Engineer: How does a nanobody grip a surface where acidic side chains surround a few small hydrophobic ones and exposed backbone? That is the problem at this site on ureidoglycolate lyase from Pseudomonadota.

The target: MTTVLATTPASGGTPVLHRLSIQPLTAEAFARFGDVIESAGHAPIQINHGMTERYHALAQVDTGGAEGHALINLFHALPYELPLRLEEMERHPLGSQAFVPLQETPFIVVVAAAGESVQPCDLQAFVTNGRQGVNYHRGIWHHSLIALQASARFIVVDRGGPGHNCDVVAIGDGCGVLLELPDAG

The starting nanobody: QVQLQESGGGLVQPGGSLRLSCAASGFTRLIKAMGWFRQAPGKEREFVAASIRKTGSTNYADSVKGRFTISTDNAKNTVYLQMNSLNSGDTAVYYCAAHLGHYFTSSDLDDYGYWGQGTQVTVSS

Predicted starting complex, target first:
């Protein structure tokens, strides 16, 4: 049984598939969306009689008030191949969501600023250097986890509690956005 | 994004039957599950039944098991609720709901992001 999946554009013109290039993740470029979790560029605190370096407060978990609580989860991800068509974005209106790799593994984050809607031109895409995690602030639009390597595993810290905490929307008027590698360096 | 429109509500005698329909439109391919909830006057909205699109699995509230049947027509993006052996406890506004997210408990109304406006079912003696 074959279903035709073609969508009719809502506008009177030919739809254009939006292209989205990936840039390196930096705390400066990511600041309006969330926190970059990494030891690089931070001064640690010596604790435990000098046996441990603590990189304090790299992110703060937002659980949205008295009825929310933090959850610690494990994600075991399958890799994506590029180019990738992105068809949806999600947000968590009641809390933050952090992704911390359990081994050196680069991954891609695609984000847009908080708001009632998200357009393709609002998207930014980043690739991590393999030693970086991210924490999406409350309400930031993001794509689900895009792992690039087999056996990628993550600690994920997010909010549990009552209330609706996952909004999902179609992107690109249902046509999607094409996520591409940057030009070869 | 996704719009849901219920139909088929009405007045029915105890022991009677009704069939509710819910048509989904918009970006329906993002839907992971569809379900029915109901709300009687003065009560909280409660789960009735759900169907998971990928597997076809169904789940029912205990109060309706054996009397209600959820079914789908994926080609029409439509879910149905066949309600048999109706009693006065089934009087409520019935809402269709759709789940698009990553984490899912089919009976948890917090997991559903899109809702219809509801259709009234009245069982009167």
């Amino acid at each position: 049984m074959t279903t035709v999946l073609a969508t009719t554009p809502a506008s009177g013109g030919t739809p254009v598939l939006h292209r989205l290039s990936i840039q390196p993740l930096t705390a400066e470029a990511f600041a309006r969306f969330g926190d970059v979790i990494e030891s690089a560029g931070h001064a640690p605190i010596q604790i435990n009689h000098g046996m441990t370096e603590r990189y304090h407060a790299l992110a703060q978990v937002d659980t949205g008030g008295a009825e929310g609580h933090a959850l610690i989860n494990l994600f075991h991800a399958l890799p994506y191949e590029l180019p990738l068509r992105l068809e949806e974005m999600e947000r968590h209106p009641l809390g933050s969501q952090a992704f911390v790799p359990l081994q050196e593994t680069p991954f891609i984050v695609v984000v847009a600023a908080a708001g009632e809607s998200v357009q393709p031109c609002d998207l930014q895409a980043f690739v991590t250097n393999g030693r970086q995690g991210v924490n999406y602030h409350r309400g930031i639009w993001h794509h689900s986890l895009i792992a690039l390597q087999a056996s990628a595993r993550f600690i994920v810290v997010d909010r549990g509690g009552p209330g609706h905490n996952c909004d999902v929307v179609a992107i690109g008027d249902g046509c999607g956005v094409l996520l591409e590698l940057p030009d070869a360096g | 994004q996704v719009q849901l429109q219920e139909s088929g509500g009405g007045l029915v005698q105890p022991g009677g039957s009704l069939r509710l329909s819910c048509a989904a439109s918009g970006f329906t391919r993002l839907i992971k599950a569809m379900g029915w909830f109901r709300q009687a006057p003065g009560k909280e909205r409660e789960f009735v039944a759900a169907s998971i699109r990928k597997t076809g699995s169904t789940n029912y509230a205990d109060s309706v098991k054996g009397r209600f049947t959820i079914s789908t027509d994926n080609a029409k993006n439509t879910v149905y609720l066949q309600m048999n052996s109706l009693n006065s406890g089934d009087t409520a506004v019935y809402y269709c709901a759709a789940h698009l997210g990553h984490y899912f408990t089919s009976s948890d109304l917090d997991d559903y992001g899109y809702w219809g406006q509801g259709t009234q079912v009245t069982v009167s003696s």

Analyst: Every structure and binding outcome here is a prediction from modeled complexes, not a measurement. Numbering runs sequentially along each chain, without an antibody scheme. Mutations are always in the binder, and the best design so far is the reference, initially the starting nanobody.

Engineer: In CDR1, Arg29 forms a salt bridge with target Glu87; in CDR3, Leu100 rests on target Val168. Is serine in place of Arg29, with glutamine in place of Leu100, expected to increase affinity?

Analyst: No, a large decrease is expected, with no reliable binding pose. Serine may be too short to reach, and glutamine too polar for valine.

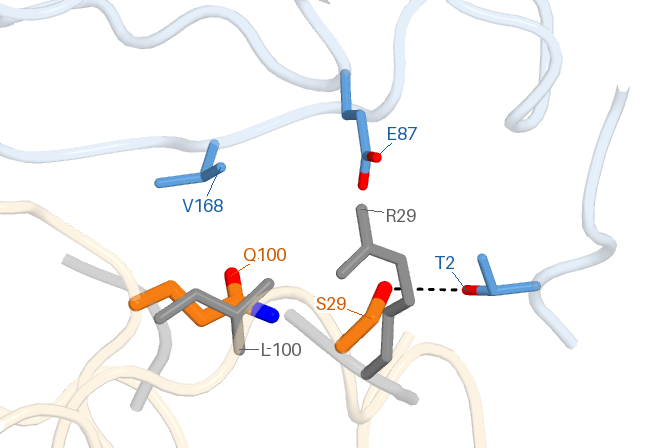
Ser29 and Gln100 with target Glu87 and Val168; close-ups show old side chains gray, new ones orange and target residues blue. Here and below, any dashes link polar atoms that lie close in one sampled model; the text follows the consensus of the predictions, so the two can differ.

Engineer: Phe27 lies against target Ala170, Asp173 and Gly174. Asp110 hydrogen-bonds to the target's Gly163 backbone and, through its own backbone, to His164, which Asp111 grazes. Are aspartate in place of Phe27, glycine in place of both Arg29 and Asp110, and tyrosine in place of Asp111 a predicted improvement?

Analyst: No, a long step backward, and the pose is uncertain. The glycines remove contacting side chains, and target Asp173 may repel the new aspartate.

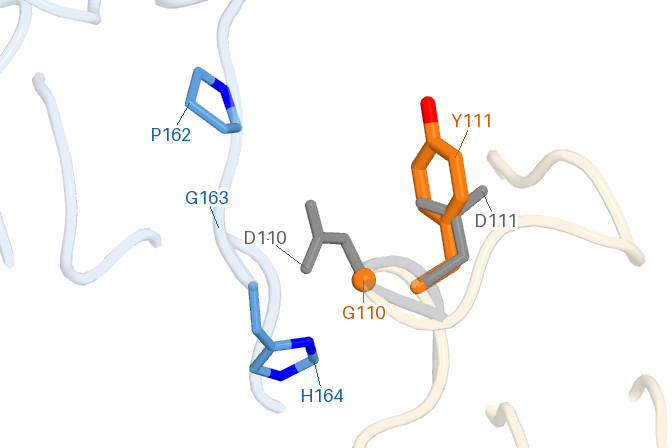
Gly110 and Tyr111 overlaid on the reference pose, with target Pro162, Gly163 and His164.

Engineer: Take methionine in place of both Phe27 and Tyr103, leucine in place of Gly101, and serine in place of Gly113. Tyr103 brushes target Phe75, Gly101 brushes Cys166 and Val168, and Gly113 brushes His164. True or false: this costs binding.

Analyst: True, a heavy loss is predicted. No convincing pose emerges; perhaps flexible methionine replaces Phe27's flat ring poorly, or leucine crowds CDR3.

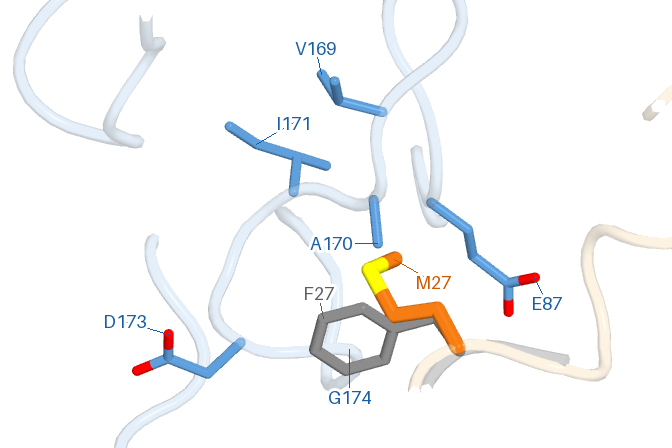
Met27 overlaid on the reference pose, with target Ala170, Asp173 and Gly174.

Engineer: Does binding get worse or better with isoleucine in place of Asp110, the partner of target Gly163, and arginine in place of Tyr112, which skims target His164?

Analyst: Much worse, most likely, with no dependable pose. Isoleucine's side chain cannot accept a backbone hydrogen bond, though arginine may also contribute.

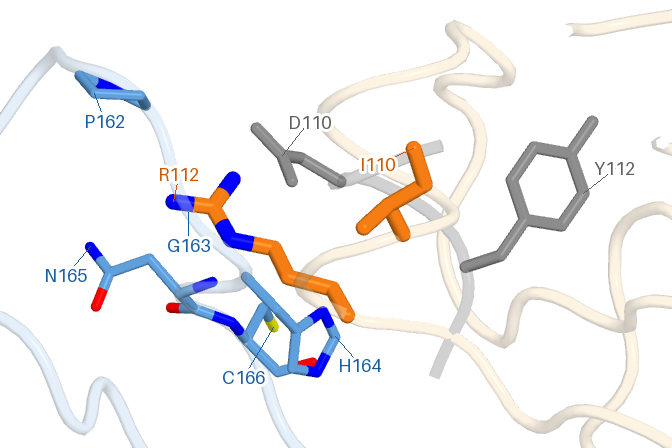
Ile110 and Arg112 overlaid on the reference pose, with target Gly163 and His164.

Engineer: His102 hydrogen-bonds to target Glu90. Is glutamine in place of His102, with tryptophan in place of Tyr103 beside target Phe75, an upgrade or a downgrade?

Analyst: A predicted downgrade, though a smaller one. The pose is unsettled; glutamine might miss Glu90, or tryptophan might be too bulky.

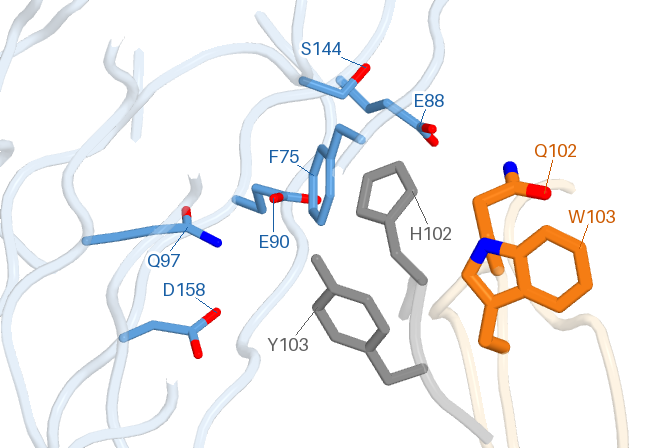
Gln102 and Trp103 with target Phe75, Glu88 and Glu90.

Engineer: At the contacts with target Phe75 and Gly163, should phenylalanine in place of Tyr103 and threonine in place of Asp110 raise affinity?

Analyst: No, a steep drop is expected, without a trustworthy pose. Tyr103 loses only a hydroxyl, so I suspect threonine, which lacks aspartate's charge and reach.

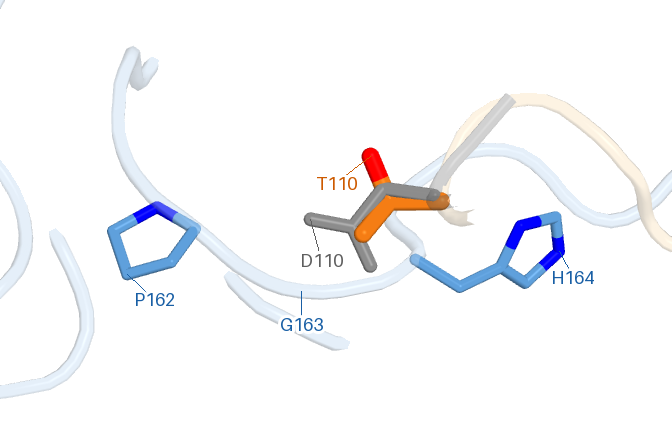
Thr110 overlaid on the reference pose, with target Pro162, Gly163 and His164.

Engineer: Consider phenylalanine in place of Arg29, the partner of target Glu87, and asparagine in place of Gly113, near target His164. Is that predicted to beat the reference?

Analyst: Yes, by a wide margin, and it becomes the reference. Phe29 lies across target Glu87, Ala170 and Gly174, while Asn113 meets His164 and hydrogen-bonds to the Cys166 backbone. Binder Leu30 gains target Val169, and binder Lys32 forms a salt bridge with Glu88. Phe27 loses target Gly174, and Tyr114 its hydrogen bond to the Val168 backbone. Broader packing and a new backbone anchor plausibly outweigh the lost salt bridge, but their contributions cannot be separated.

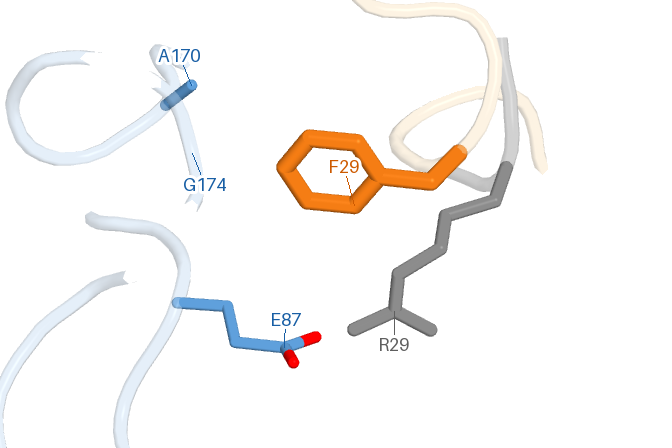
Phe29 in place of arginine, with target Glu87, Ala170 and Gly174.

Engineer: True or false: serine in place of Phe29, with threonine in place of His99, which has no lasting target contact, costs binding.

Analyst: True, the predicted loss is large and the pose doubtful. Serine probably cannot cover the patch that the ring spans.

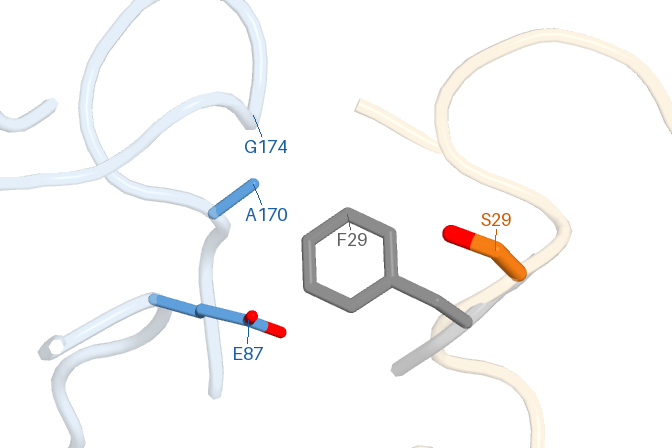
Ser29 with target Glu87, Ala170 and Gly174.

Engineer: What about isoleucine in place of Phe29 on that patch, and glutamate in place of Asp110 at target Gly163: worse or better?

Analyst: Far worse, most likely, with no clear pose. Hydrophobicity and charge are preserved, so shape may matter: isoleucine is branched rather than flat, and glutamate is longer than aspartate.

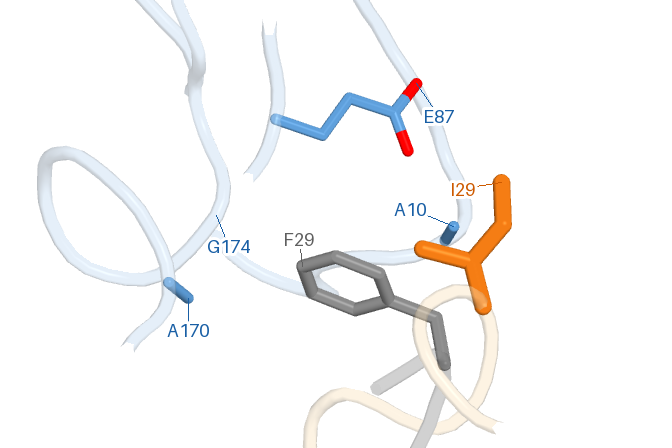
Ile29 with target Glu87, Ala170 and Gly174.

Engineer: Phe27 now contacts target Ala170 and Asp173, and Leu30 contacts Glu88, Val169 and Ala170. Tyr112 and Tyr114 graze target His164 and Val168, respectively. Take threonine in place of Phe27, phenylalanine in place of both Leu30 and Tyr114, and leucine in place of Tyr112. Upgrade or downgrade?

Analyst: A severe predicted downgrade, lacking a credible pose. Threonine may cover too little, while a ring may overfill Leu30's space.

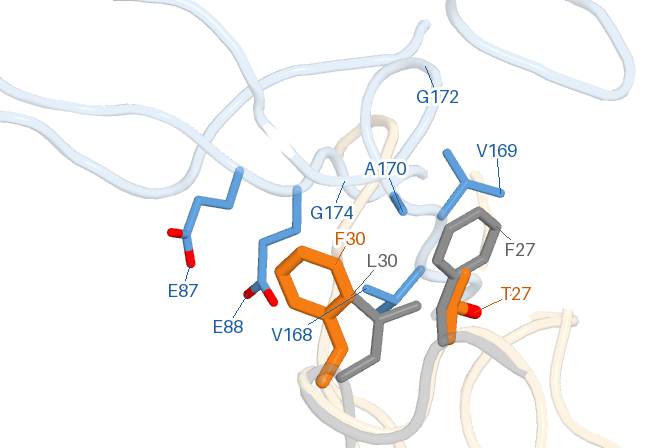
Thr27 and Phe30 overlaid on the reference pose, with target Glu88, Val169 and Ala170.

Engineer: Is affinity expected to rise with histidine in place of Phe27, alanine in place of both Ile52 in CDR2 and Ser107, and asparagine in place of His99? Of these, only Phe27 steadily touches the target.

Analyst: Yes, an increase is expected, and all four carry forward. His27 retains target Ala170 and Asp173 and adds a hydrogen bond to Asp173, although binder Gln1 loses its contacts with Val169 and Ala170. A polar ring plausibly suits this acidic edge, but the other mutations, still without steady contacts, may contribute.

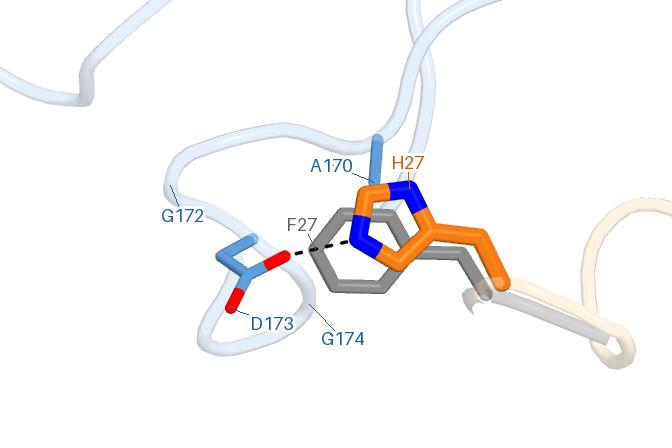
His27 with target Ala170, Asp173 and Gly174.

Engineer: Neither Phe104 nor Tyr114 now keeps a target contact. Are glycine in place of Phe104 and asparagine in place of Tyr114 a predicted improvement?

Analyst: Yes, an improvement, making this the reference. Neither new residue holds the target, so the contacts do not explain it.

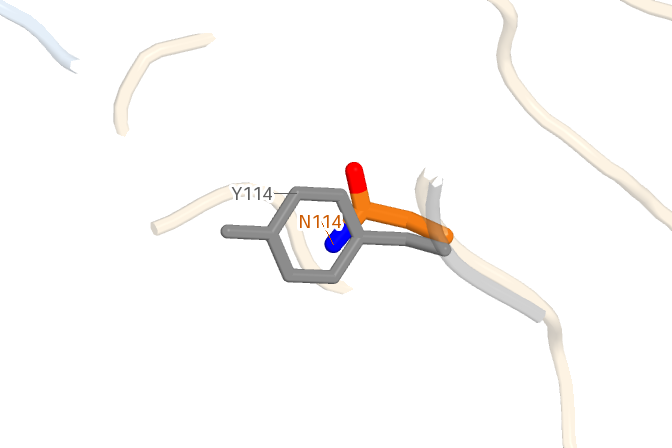
Asn114 in place of tyrosine, with no target residue close enough to draw.

Engineer: Leu100 sits on target Val168, and Asp111 brushes His164. True or false: tyrosine in place of Leu100, with asparagine in place of Asp111, weakens binding.

Analyst: True, sharply, in the prediction. Tyr100 still meets Val168, but Asn111 has no steady contact and the pose shifts. Leu30 loses target Ala170, and Asn113 loses a hydrogen bond it had made to His164. The larger ring may push the binder out of position.

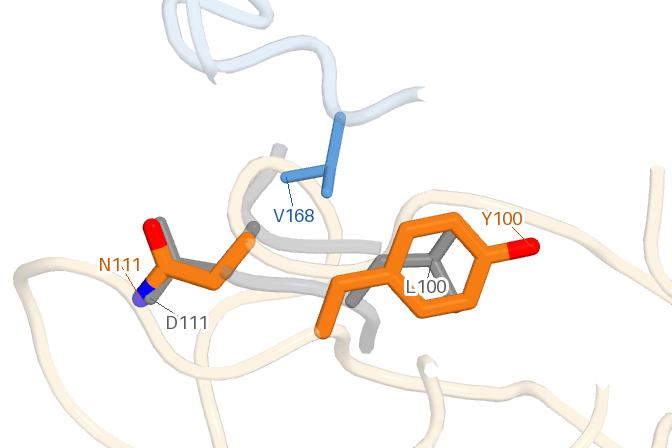
Tyr100 and Asn111 with target Val168.

Engineer: Worse or better with phenylalanine in place of Leu30, against target Glu88, Val169 and Ala170, and glycine in place of Asp110, at Gly163?

Analyst: Much worse, most likely, and the pose is unresolved. Both mutations appear in earlier losing variants; crowding, a lost hydrogen bond or both could be responsible.

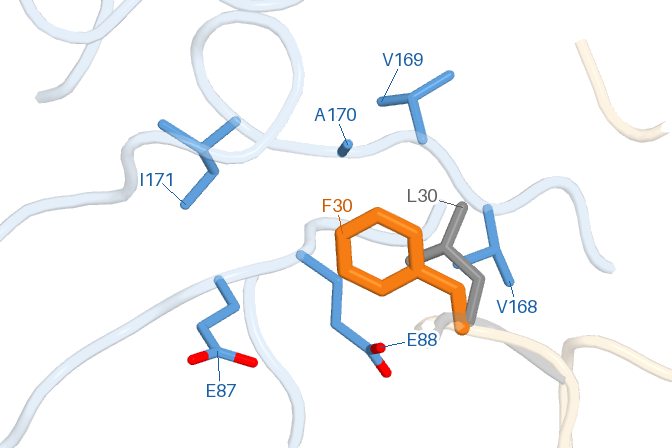
Phe30 overlaid on the reference pose, with target Glu88, Val169 and Ala170.

Engineer: Asn113 hydrogen-bonds to target His164 and the Cys166 backbone, and Tyr112 skims His164. Is glutamine in place of both an upgrade or a downgrade?

Analyst: A large predicted downgrade, with no reliable pose. An extra methylene may misplace the amide at 113, though losing Tyr112 could also matter.

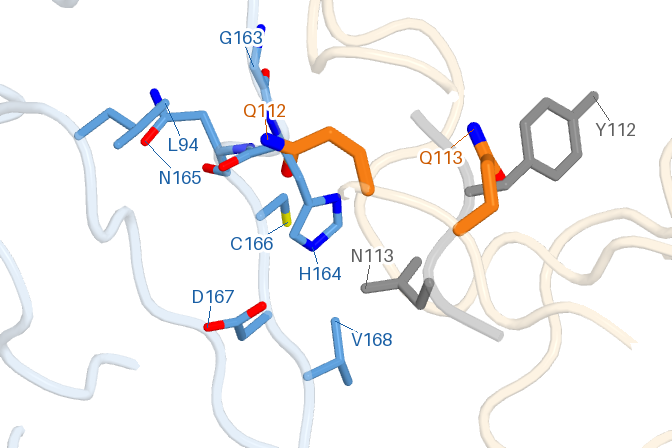
Gln112 and Gln113 overlaid on the reference pose, with target His164 and Cys166.

Engineer: Which design comes out best, and what does this target want?

Analyst: The variant that adds Gly104 and Asn114, with a confidently modeled interface and far better predicted binding than the start: QVQLQESGGGLVQPGGSLRLSCAASGHTFLIKAMGWFRQAPGKEREFVAASARKTGSTNYADSVKGRFTISTDNAKNTVYLQMNSLNSGDTAVYYCAANLGHYGTSADLDDYNNWGQGTQVTVSS

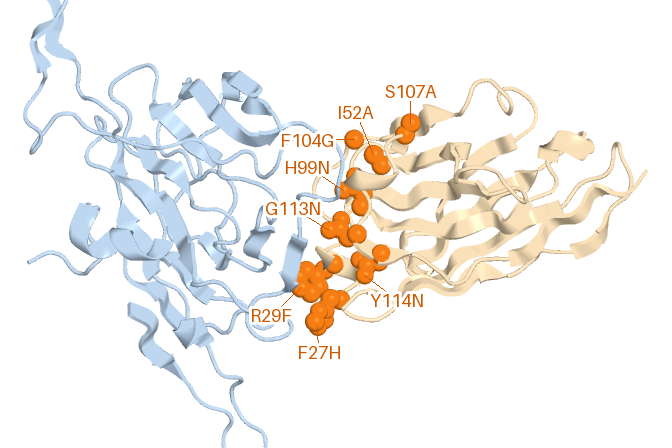
The final complex, target pale blue and binder pale orange, with side chains that differ from the start as orange spheres.

Analyst: In CDR1, the predictions favor flat rings around target Ala170: Phe29 for coverage, and His27 to hydrogen-bond with target Asp173. Lys32 supplies positive charge for target Glu88. Leucines at binder positions 30 and 100 suit target Val169 and Val168. In CDR3, short polar side chains, Asp110 and Asn113, grip the target backbone at Gly163 and Cys166.

They argue against losing the rings at 27 and 29, putting aromatics at 30 or 100, lengthening Asn113, or replacing Asp110, which fares badly in every variant that changes it. Since mutations always come in groups, each preference remains an inference.